Mutating a minibinder against a TlpA family protein disulfide reductase

A glutamate near the target's N terminus stood out as the only acidic residue in a site made largely of loops and rich in aliphatic side chains. The target was a TlpA family protein disulfide reductase from Alphaproteobacteria, and the binder was an 88-residue helical minibinder.

Target sequence: MPAALESLLPINPPKVMPKIVFQDPSGAPVTFANFKGKRVMAFFWSASCVPCLKTMTELNQMAEHYGGKAFEVVPISVDSTGSAGAKALLDRQKWPRLRAYADPSRQLATALGITQLPTTILVDTAGRASAVLLGPQPWDSPDFIGSISNLPTPKTN

Starting binder sequence: MTADERRQLRKSIRFLRRLRAEGKLSDADFREAAAMFREVFTDAGLALLRPFGIEPRQVALYTNAQIIRKFGIRGFDDERLRRAYDAV

In silico complex, binder last:
Amino acid sequence: MPAALESLLPINPPKVMPKIVFQDPSGAPVTFANFKGKRVMAFFWSASCVPCLKTMTELNQMAEHYGGKAFEVVPISVDSTGSAGAKALLDRQKWPRLRAYADPSRQLATALGITQLPTTILVDTAGRASAVLLGPQPWDSPDFIGSISNLPTPKTN
Amino acid sequence: MTADERRQLRKSIRFLRRLRAEGKLSDADFREAAAMFREVFTDAGLALLRPFGIEPRQVALYTNAQIIRKFGIRGFDDERLRRAYDAV
Repeated sequence: MPAALESLLPINPPKVMPKIVFQDPSGAPVTFANFKGKRVMAFFWSASCVPCLKTMTELNQMAEHYGGKAFEVVPISVDSTGSAGAKALLDRQKWPRLRAYADPSRQLATALGITQLPTTILVDTAGRASAVLLGPQPWDSPDFIGSISNLPTPKTN
Repeated sequence: MTADERRQLRKSIRFLRRLRAEGKLSDADFREAAAMFREVFTDAGLALLRPFGIEPRQVALYTNAQIIRKFGIRGFDDERLRRAYDAV
């Protein structure tokens, strides 16, 4: 059987996520410290990003099956309309598993060096960026899930 | 681009040429694959990856893995890809 090919770019050593405040689905302030103890898929997107919208049906399906269990799925809109604008679009598209986090100032995306969308940062249980995924991914495929499930656990150094 | 980034781009193009010569990549698919590398190996494309300390060789291998998957090229796992890439 063919072995899986690389689906992600590992970050070695893992890097602490910036302490920059963004918006949760209610519009309240949140940082990555709020997710400590959970693996996070931070999916950066925009309403004007056609590749983002095309892959979000698959992301919603993945969030339905694995969200809150193996990973916390955190879609972060970079649109200036914030969590309210993101929620309106997600509701209109009928993606109920995709919650409307937002970075309306783009301060978080800028600190991470995100210049292309969609971009996904995998965050380990210690709050460190452990991998980058560029562009759309086959979010709901077993091969993809197997690849990201093999990520190492954080170590104390 | 750094010297290492330029070296990895050149190795990636040589690797794609080998795949084409072996009949694993059509002329049209080669042009598409080469364009993907030119998009990645720019100052804009590398801006995301440099702050995370991701090595240019790893970017090249990742992009080649995506190409192999996209075009259905058989005969590669991660280890074989690394060996074949490093040999060019």

All structures and outcomes described here came from computation, and none was measured by experiment. Each mutant was made from the best design so far and compared with it.

Mutant 1. In the p.Leu48Asn variant, the predicted interaction with the target was weakened. The mutation put a polar amide in place of a hydrophobic side chain in binder helix 3. Neither this mutant nor the starting design could be placed reliably on the target, so contacts could not explain the result. Leu48 was kept.

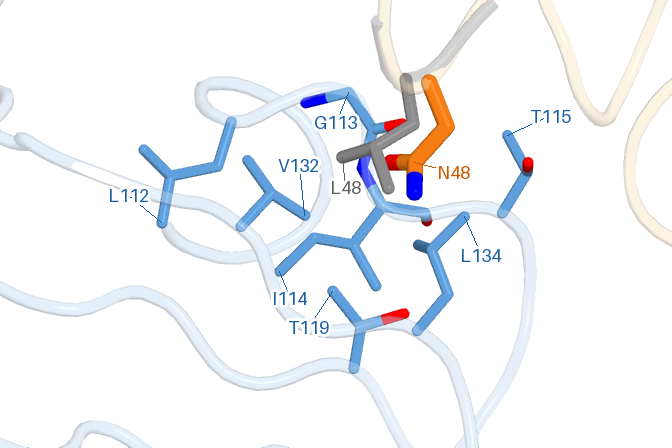
The p.Leu48Asn mutation, with the old side chain in gray, the new one in orange and target residues including Leu112, Gly113, Ile114 and Val132 in blue. Each close-up shows one of several predicted models, with close polar atoms joined by dashes; only those that persist from model to model count as bonds in the text.

Mutant 2. Once p.Ala65Asp was made, the modelled interaction was undermined. Aspartate brought a negative charge to binder helix 4 and generally suits a helix less well than alanine. With the binder's position still uncertain, the cause remained open, and the mutation was dropped.

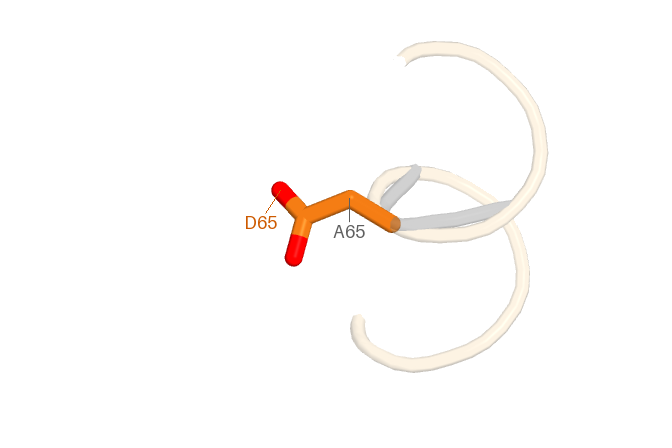
The p.Ala65Asp mutation, with the old binder laid onto the new pose and no target residue close enough to be drawn.

Mutant 3. In silico, the p.Tyr62Trp variant's affinity declined relative to the starting design. This helix 4 position stayed aromatic but gained bulk and lost its hydroxyl. Again there was no dependable model of the complex to interpret, and the starting design remained the best so far.

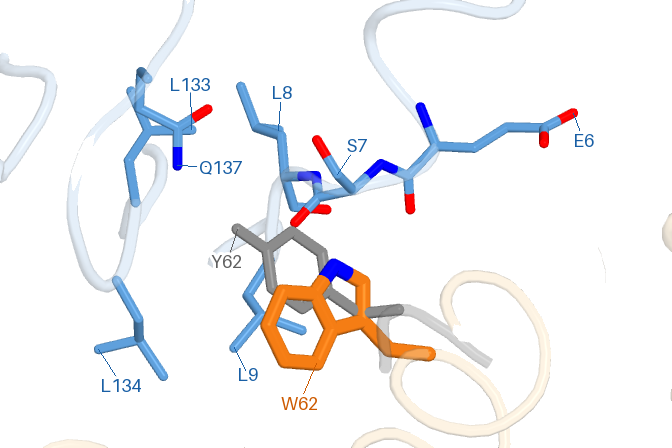
The p.Tyr62Trp mutation beside target residues including Glu6, Leu8, Leu9 and Leu134.

Mutant 4. Introduced into the binder, p.Leu49Pro gave an improved predicted affinity. The binder now took up a well-defined position, with Pro49 in helix 3 resting against the target's strand residues Thr119 and Val132. Proline restricts the backbone and often bends a helix, so it may have reshaped this segment to fit, although there were no trustworthy leucine contacts for comparison. The mutation was carried forward.

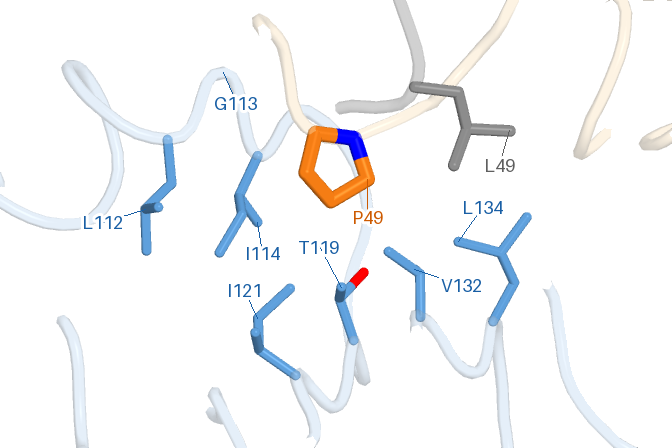
The p.Leu49Pro mutation, with the old binder laid onto the new pose, near target residues including Thr119, Ile121 and Val132.

Mutant 5. In the p.Ala47Lys/p.Arg69Gln variant, the computed interaction was greatly weakened. Beforehand, Ala47 in binder helix 3 had lain against target Gln116. Arg69 in binder helix 4 had hydrogen-bonded to the backbone of target Glu6 and leaned on the adjacent Ser7. Afterwards the binder had no reliable placement. A crowding lysine or the loss of arginine's reach could have been responsible, and both mutations were discarded.

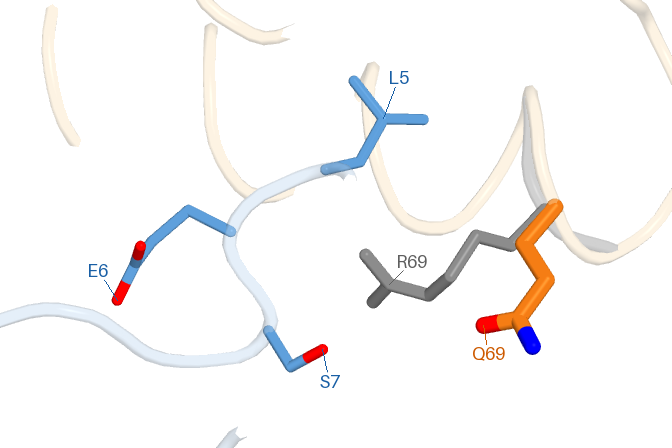
The p.Arg69Gln mutation, with the mutant laid onto the earlier design's pose, near target Leu5, Glu6 and Ser7.

Mutant 6. Once p.Leu9Tyr/p.Glu39Trp was made, the predicted interaction was strengthened. Binder position 9, in helix 1, made no lasting target contact as either residue. In helix 2, Glu39 had only grazed target Gln116, whereas Trp39 packed against Gln116 and Leu117 and formed a backbone hydrogen bond with Gln116. Helix 3 contacts also shifted. Binder Ala44 gained a backbone hydrogen bond to target Thr115, while binder Leu48 bonded backbone to backbone with target Gly113 and packed against Ile114. Binder Ala47, Leu48 and Phe52 lost their packing with target Gln116, Leu134 and Leu112, respectively. The broad tryptophan ring seemed the likelier contributor, but neither mutation was tested alone. Both were carried forward.

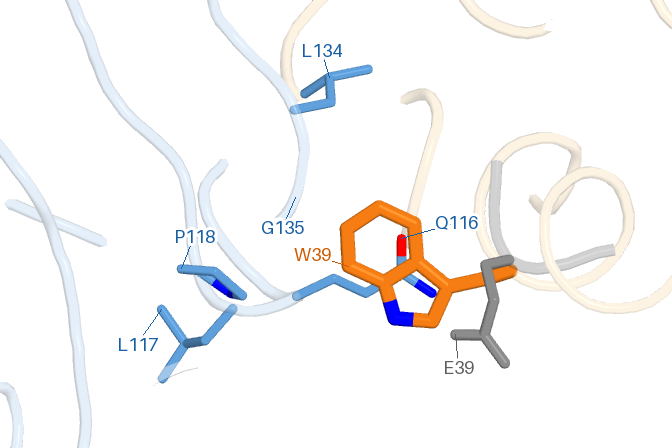
The p.Glu39Trp mutation beside target residues including Gln116, Leu117 and Pro118.

Mutant 7. In silico, the affinity of p.Gln58Leu/p.Arg69Ser fell far below that of the best design so far. In binder helix 4, Gln58 had merely brushed target Leu9. Binder Arg69 had done much more, packing against target Leu5 and hydrogen-bonding to Ser7 and to the backbone of Leu5 and Glu6. The mutant could not be positioned with confidence. Together with mutant 5, this suggested that the target's N-terminal loop favored a long hydrogen-bond donor, though a second mutation clouded each case. Neither change was kept.

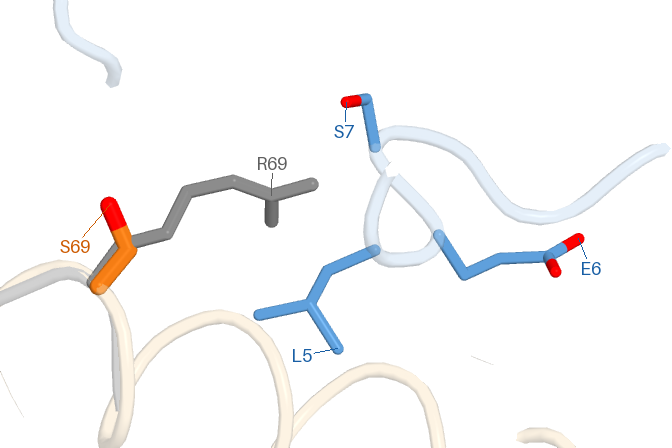
The p.Arg69Ser mutation, with the mutant laid onto the earlier design's pose, near target Leu5, Glu6 and Ser7.

Mutant 8. Introduced into binder helix 3, p.Pro51Tyr gave a greatly improved predicted affinity. Proline had offered only a backbone hydrogen bond to target Lys15. Tyrosine kept that bond and added packing against target Lys15, Ala111 and Leu112. Next to it, binder Phe52 gained contact with target Leu112, Ile121 and Val132. The two rings probably covered the lysine's aliphatic stem and the nearby hydrophobic surface together. This apparently outweighed the loss of binder Trp39's hydrogen bond to target Gln116 and of binder Arg69's packing against target Leu5. The mutant became the best design so far.

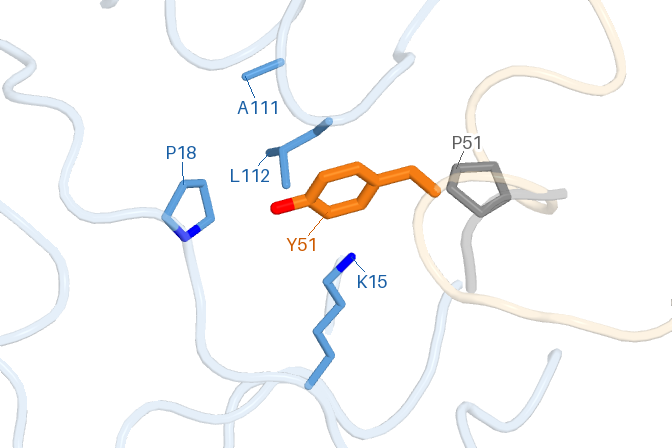
The p.Pro51Tyr mutation beside target Lys15, Pro18, Ala111 and Leu112.

Mutant 9. In the p.Tyr51Trp variant, the modelled interaction was weakened. Tryptophan retained the backbone hydrogen bond to target Lys15 and the packing against Lys15 and Leu112, but it no longer met Ala111. Ring shape therefore seemed to matter more here than sheer size, and the binder kept Tyr51.

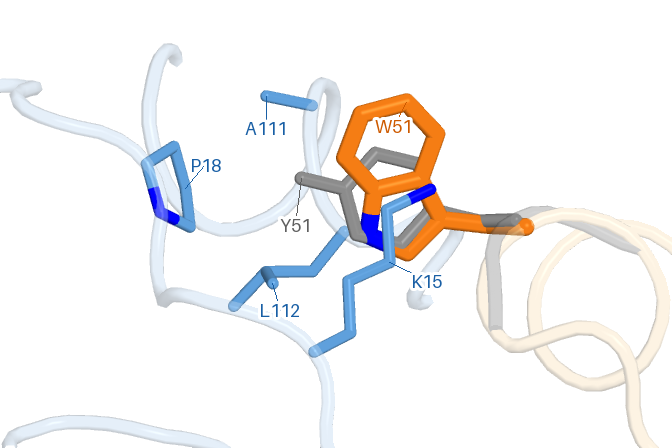
The p.Tyr51Trp mutation beside target Lys15, Pro18, Ala111 and Leu112.

Mutant 10. Once p.Gly45Tyr was made, the predicted interaction was undermined. Gly45 in binder helix 3 had scarcely reached target Thr115, while tyrosine lay against target Gln116 and Leu134. These added contacts did not explain the decline. Perhaps the ring fitted only with some strain where the helix ran close to the target. Glycine stayed.

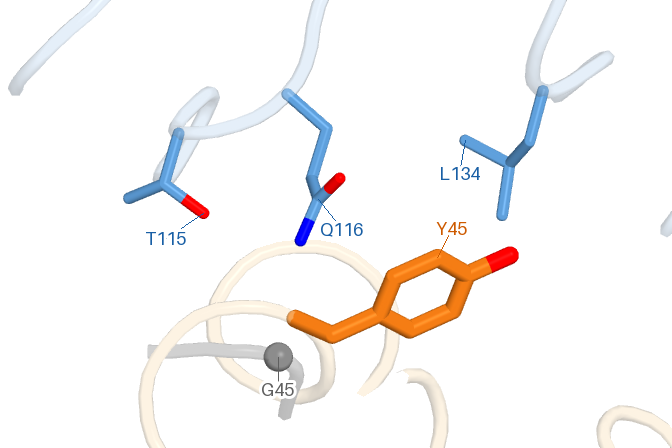
The p.Gly45Tyr mutation beside target Thr115, Gln116 and Leu134.

Mutant 11. In silico, the affinity of p.Phe52Gln/p.Ile54Arg declined steeply relative to the best design so far. Phe52 in binder helix 3 had nestled among target Ile11, Lys15, Leu112, Ile121, Ala129 and Val132. Ile54, in the following binder loop, had covered target Leu9 and Ile11. With both replaced, no convincing arrangement of the complex remained. Burying an amide and a charge against a mostly nonpolar patch was probably costly, since both would give up water for little in return. Their separate effects were unknown, and both were rejected.

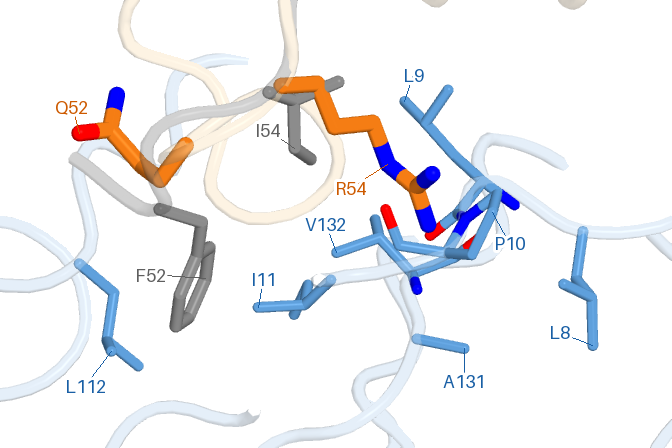
The p.Phe52Gln/p.Ile54Arg mutations, with the mutant laid onto the earlier design's pose, near target residues including Leu9, Ile11, Leu112 and Val132.

Mutant 12. Introduced into binder helix 4, p.Ala65Glu compromised the predicted affinity. Alanine had fitted against target Leu5 and Glu6, but glutamate touched only Glu6. Binder Arg82 lost its salt bridge to that residue, and binder Tyr62 and Leu81 lost their packing with target Glu6 and Leu5, respectively. A regained hydrogen bond from binder Arg69 to target Ser7 did not compensate. Extra bulk and a like charge beside target Glu6 plausibly unsettled the loop, in keeping with the earlier aspartate result. Ala65 was retained.

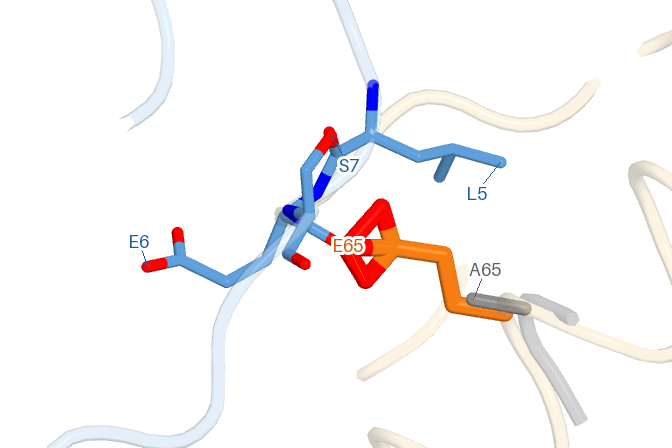
The p.Ala65Glu mutation beside target Leu5, Glu6 and Ser7.

Mutant 13. In the p.Ala65Ile/p.Arg82Met variant, the computed interaction was weakened. Isoleucine preserved alanine's contacts with target Leu5 and Glu6. In binder helix 5, however, the uncharged Met82 had no persistent target contact where arginine had formed the salt bridge, and binder Tyr62 again parted from target Glu6. The missing charge pair, crowding by isoleucine, or both could have accounted for the result. Neither mutation was adopted.

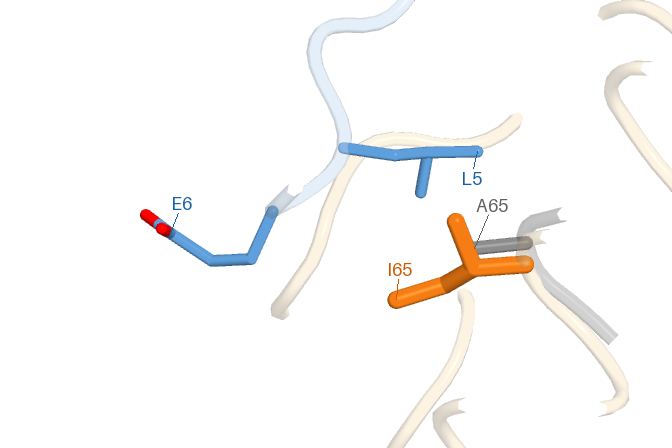
The p.Ala65Ile mutation beside target Leu5 and Glu6.

Mutant 14. Once p.Ile54Leu/p.Arg69Phe was made, the modelled interaction was undermined. Leucine in the binder loop met target Leu9 and Ile11, as isoleucine had. Phenylalanine, whose side chain cannot replace arginine as a donor, lost the hydrogen bond to the backbone of target Leu5 and only skimmed target Pro138. Binder Leu81 also lost contact with Leu5. The contacts pointed toward position 69 without isolating it, and both mutations were dropped.

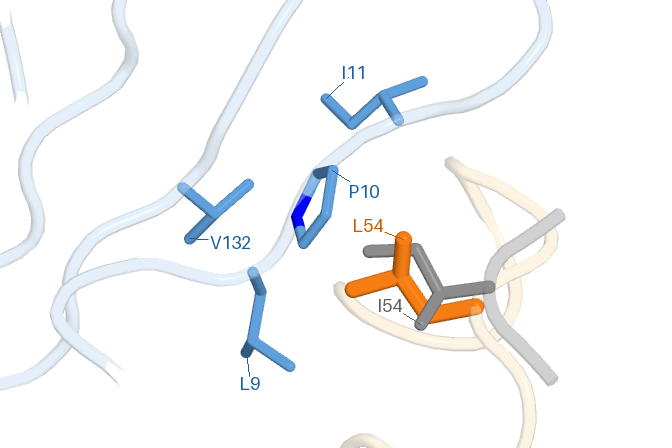
The p.Ile54Leu mutation beside target Leu9, Pro10, Ile11 and Val132.

Mutant 15. In silico, the p.Leu81Ile variant's affinity declined relative to the best design so far. Both isomers reached target Leu5 from binder helix 5, but the surrounding contacts suffered. Binder Ile68 no longer packed against Leu5, and binder Arg69 and Asp78 lost their hydrogen bonds to the backbone of target Leu5 and Glu6, respectively. Moving the side chain's branch closer to the helix may have nudged the target loop out of place. Leu81 stayed.

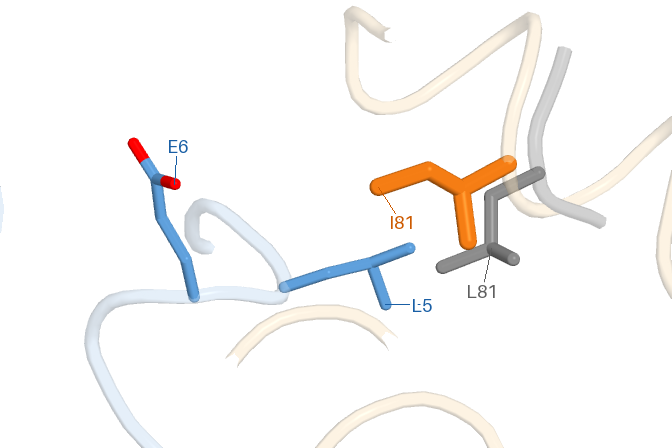
The p.Leu81Ile mutation beside target Leu5 and Glu6.

Mutant 16. Introduced into the binder, p.Tyr51Asp severely compromised the predicted affinity. The backbone hydrogen bond to target Lys15 survived, but the packing against Lys15, Ala111 and Leu112 vanished, and no salt bridge to the lysine appeared. Binder Ala47 lost its packing and Leu48 its backbone hydrogen bond with target Gly113, while binder Phe52 parted from target Leu112. Binder Trp39 did regain its bond to target Gln116. As with proline, the lack of an aromatic face seemed to be the main cost, and the mutation was rejected.

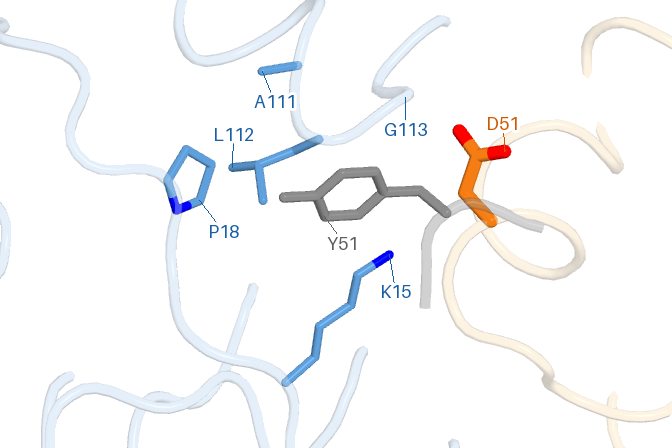
The p.Tyr51Asp mutation beside target Lys15, Pro18, Ala111, Leu112 and Gly113.

The best design overall was mutant 8, which carried p.Leu9Tyr/p.Glu39Trp/p.Leu49Pro/p.Pro51Tyr. It was predicted to bind far better than the starting design, and its interface was modelled with confidence.

Final binder sequence: MTADERRQYRKSIRFLRRLRAEGKLSDADFREAAAMFRWVFTDAGLALPRYFGIEPRQVALYTNAQIIRKFGIRGFDDERLRRAYDAV

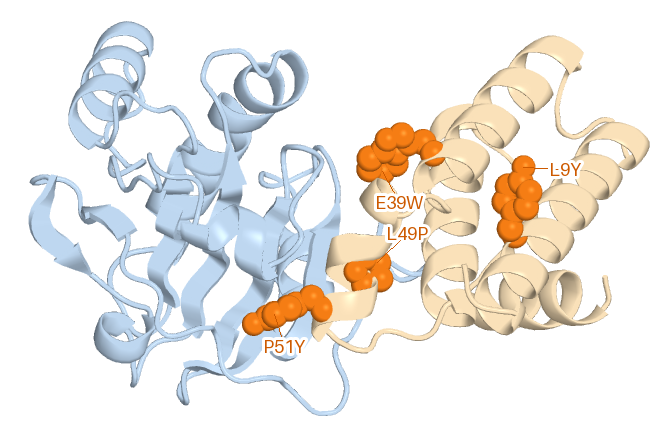
The whole final complex, with the target in pale blue, the binder in pale orange and the side chains that differ from the start as orange spheres.

For this target, the predictions favored a hydrophobic center on binder helix 3 and the following loop. Tyr51 laid an aromatic ring against target Lys15, Ala111 and Leu112, Phe52 filled the patch around target Ile121 and Val132, and the aliphatic Ile54 covered target Leu9 and Ile11. Alongside, binder Ala44, Ala47, Leu48 and Trp39 followed the target loop from Gly113 to Gln116 through close packing and backbone hydrogen bonds. Proline was preferred to leucine at binder position 49, perhaps for backbone shape, since it was not among the final contacts.

At the target's N-terminal loop, the predictions favored a small binder Ala65 and the aliphatic Ile68 and Leu81 around target Leu5. They also favored designs with binder Arg69 bonding to the loop's backbone and Arg82 pairing with target Glu6, although neither arginine was mutated alone. Binder Asp78 bonded to the backbone of that glutamate despite their like charges, and binder Tyr62 and Gln66 bonded to the backbone of target Leu134. The binder changes that the predictions disfavored were polar or charged replacements in the hydrophobic center, acids at position 65, a bulky ring at 45, tryptophan in place of tyrosine at 51 or 62, and isoleucine at 81.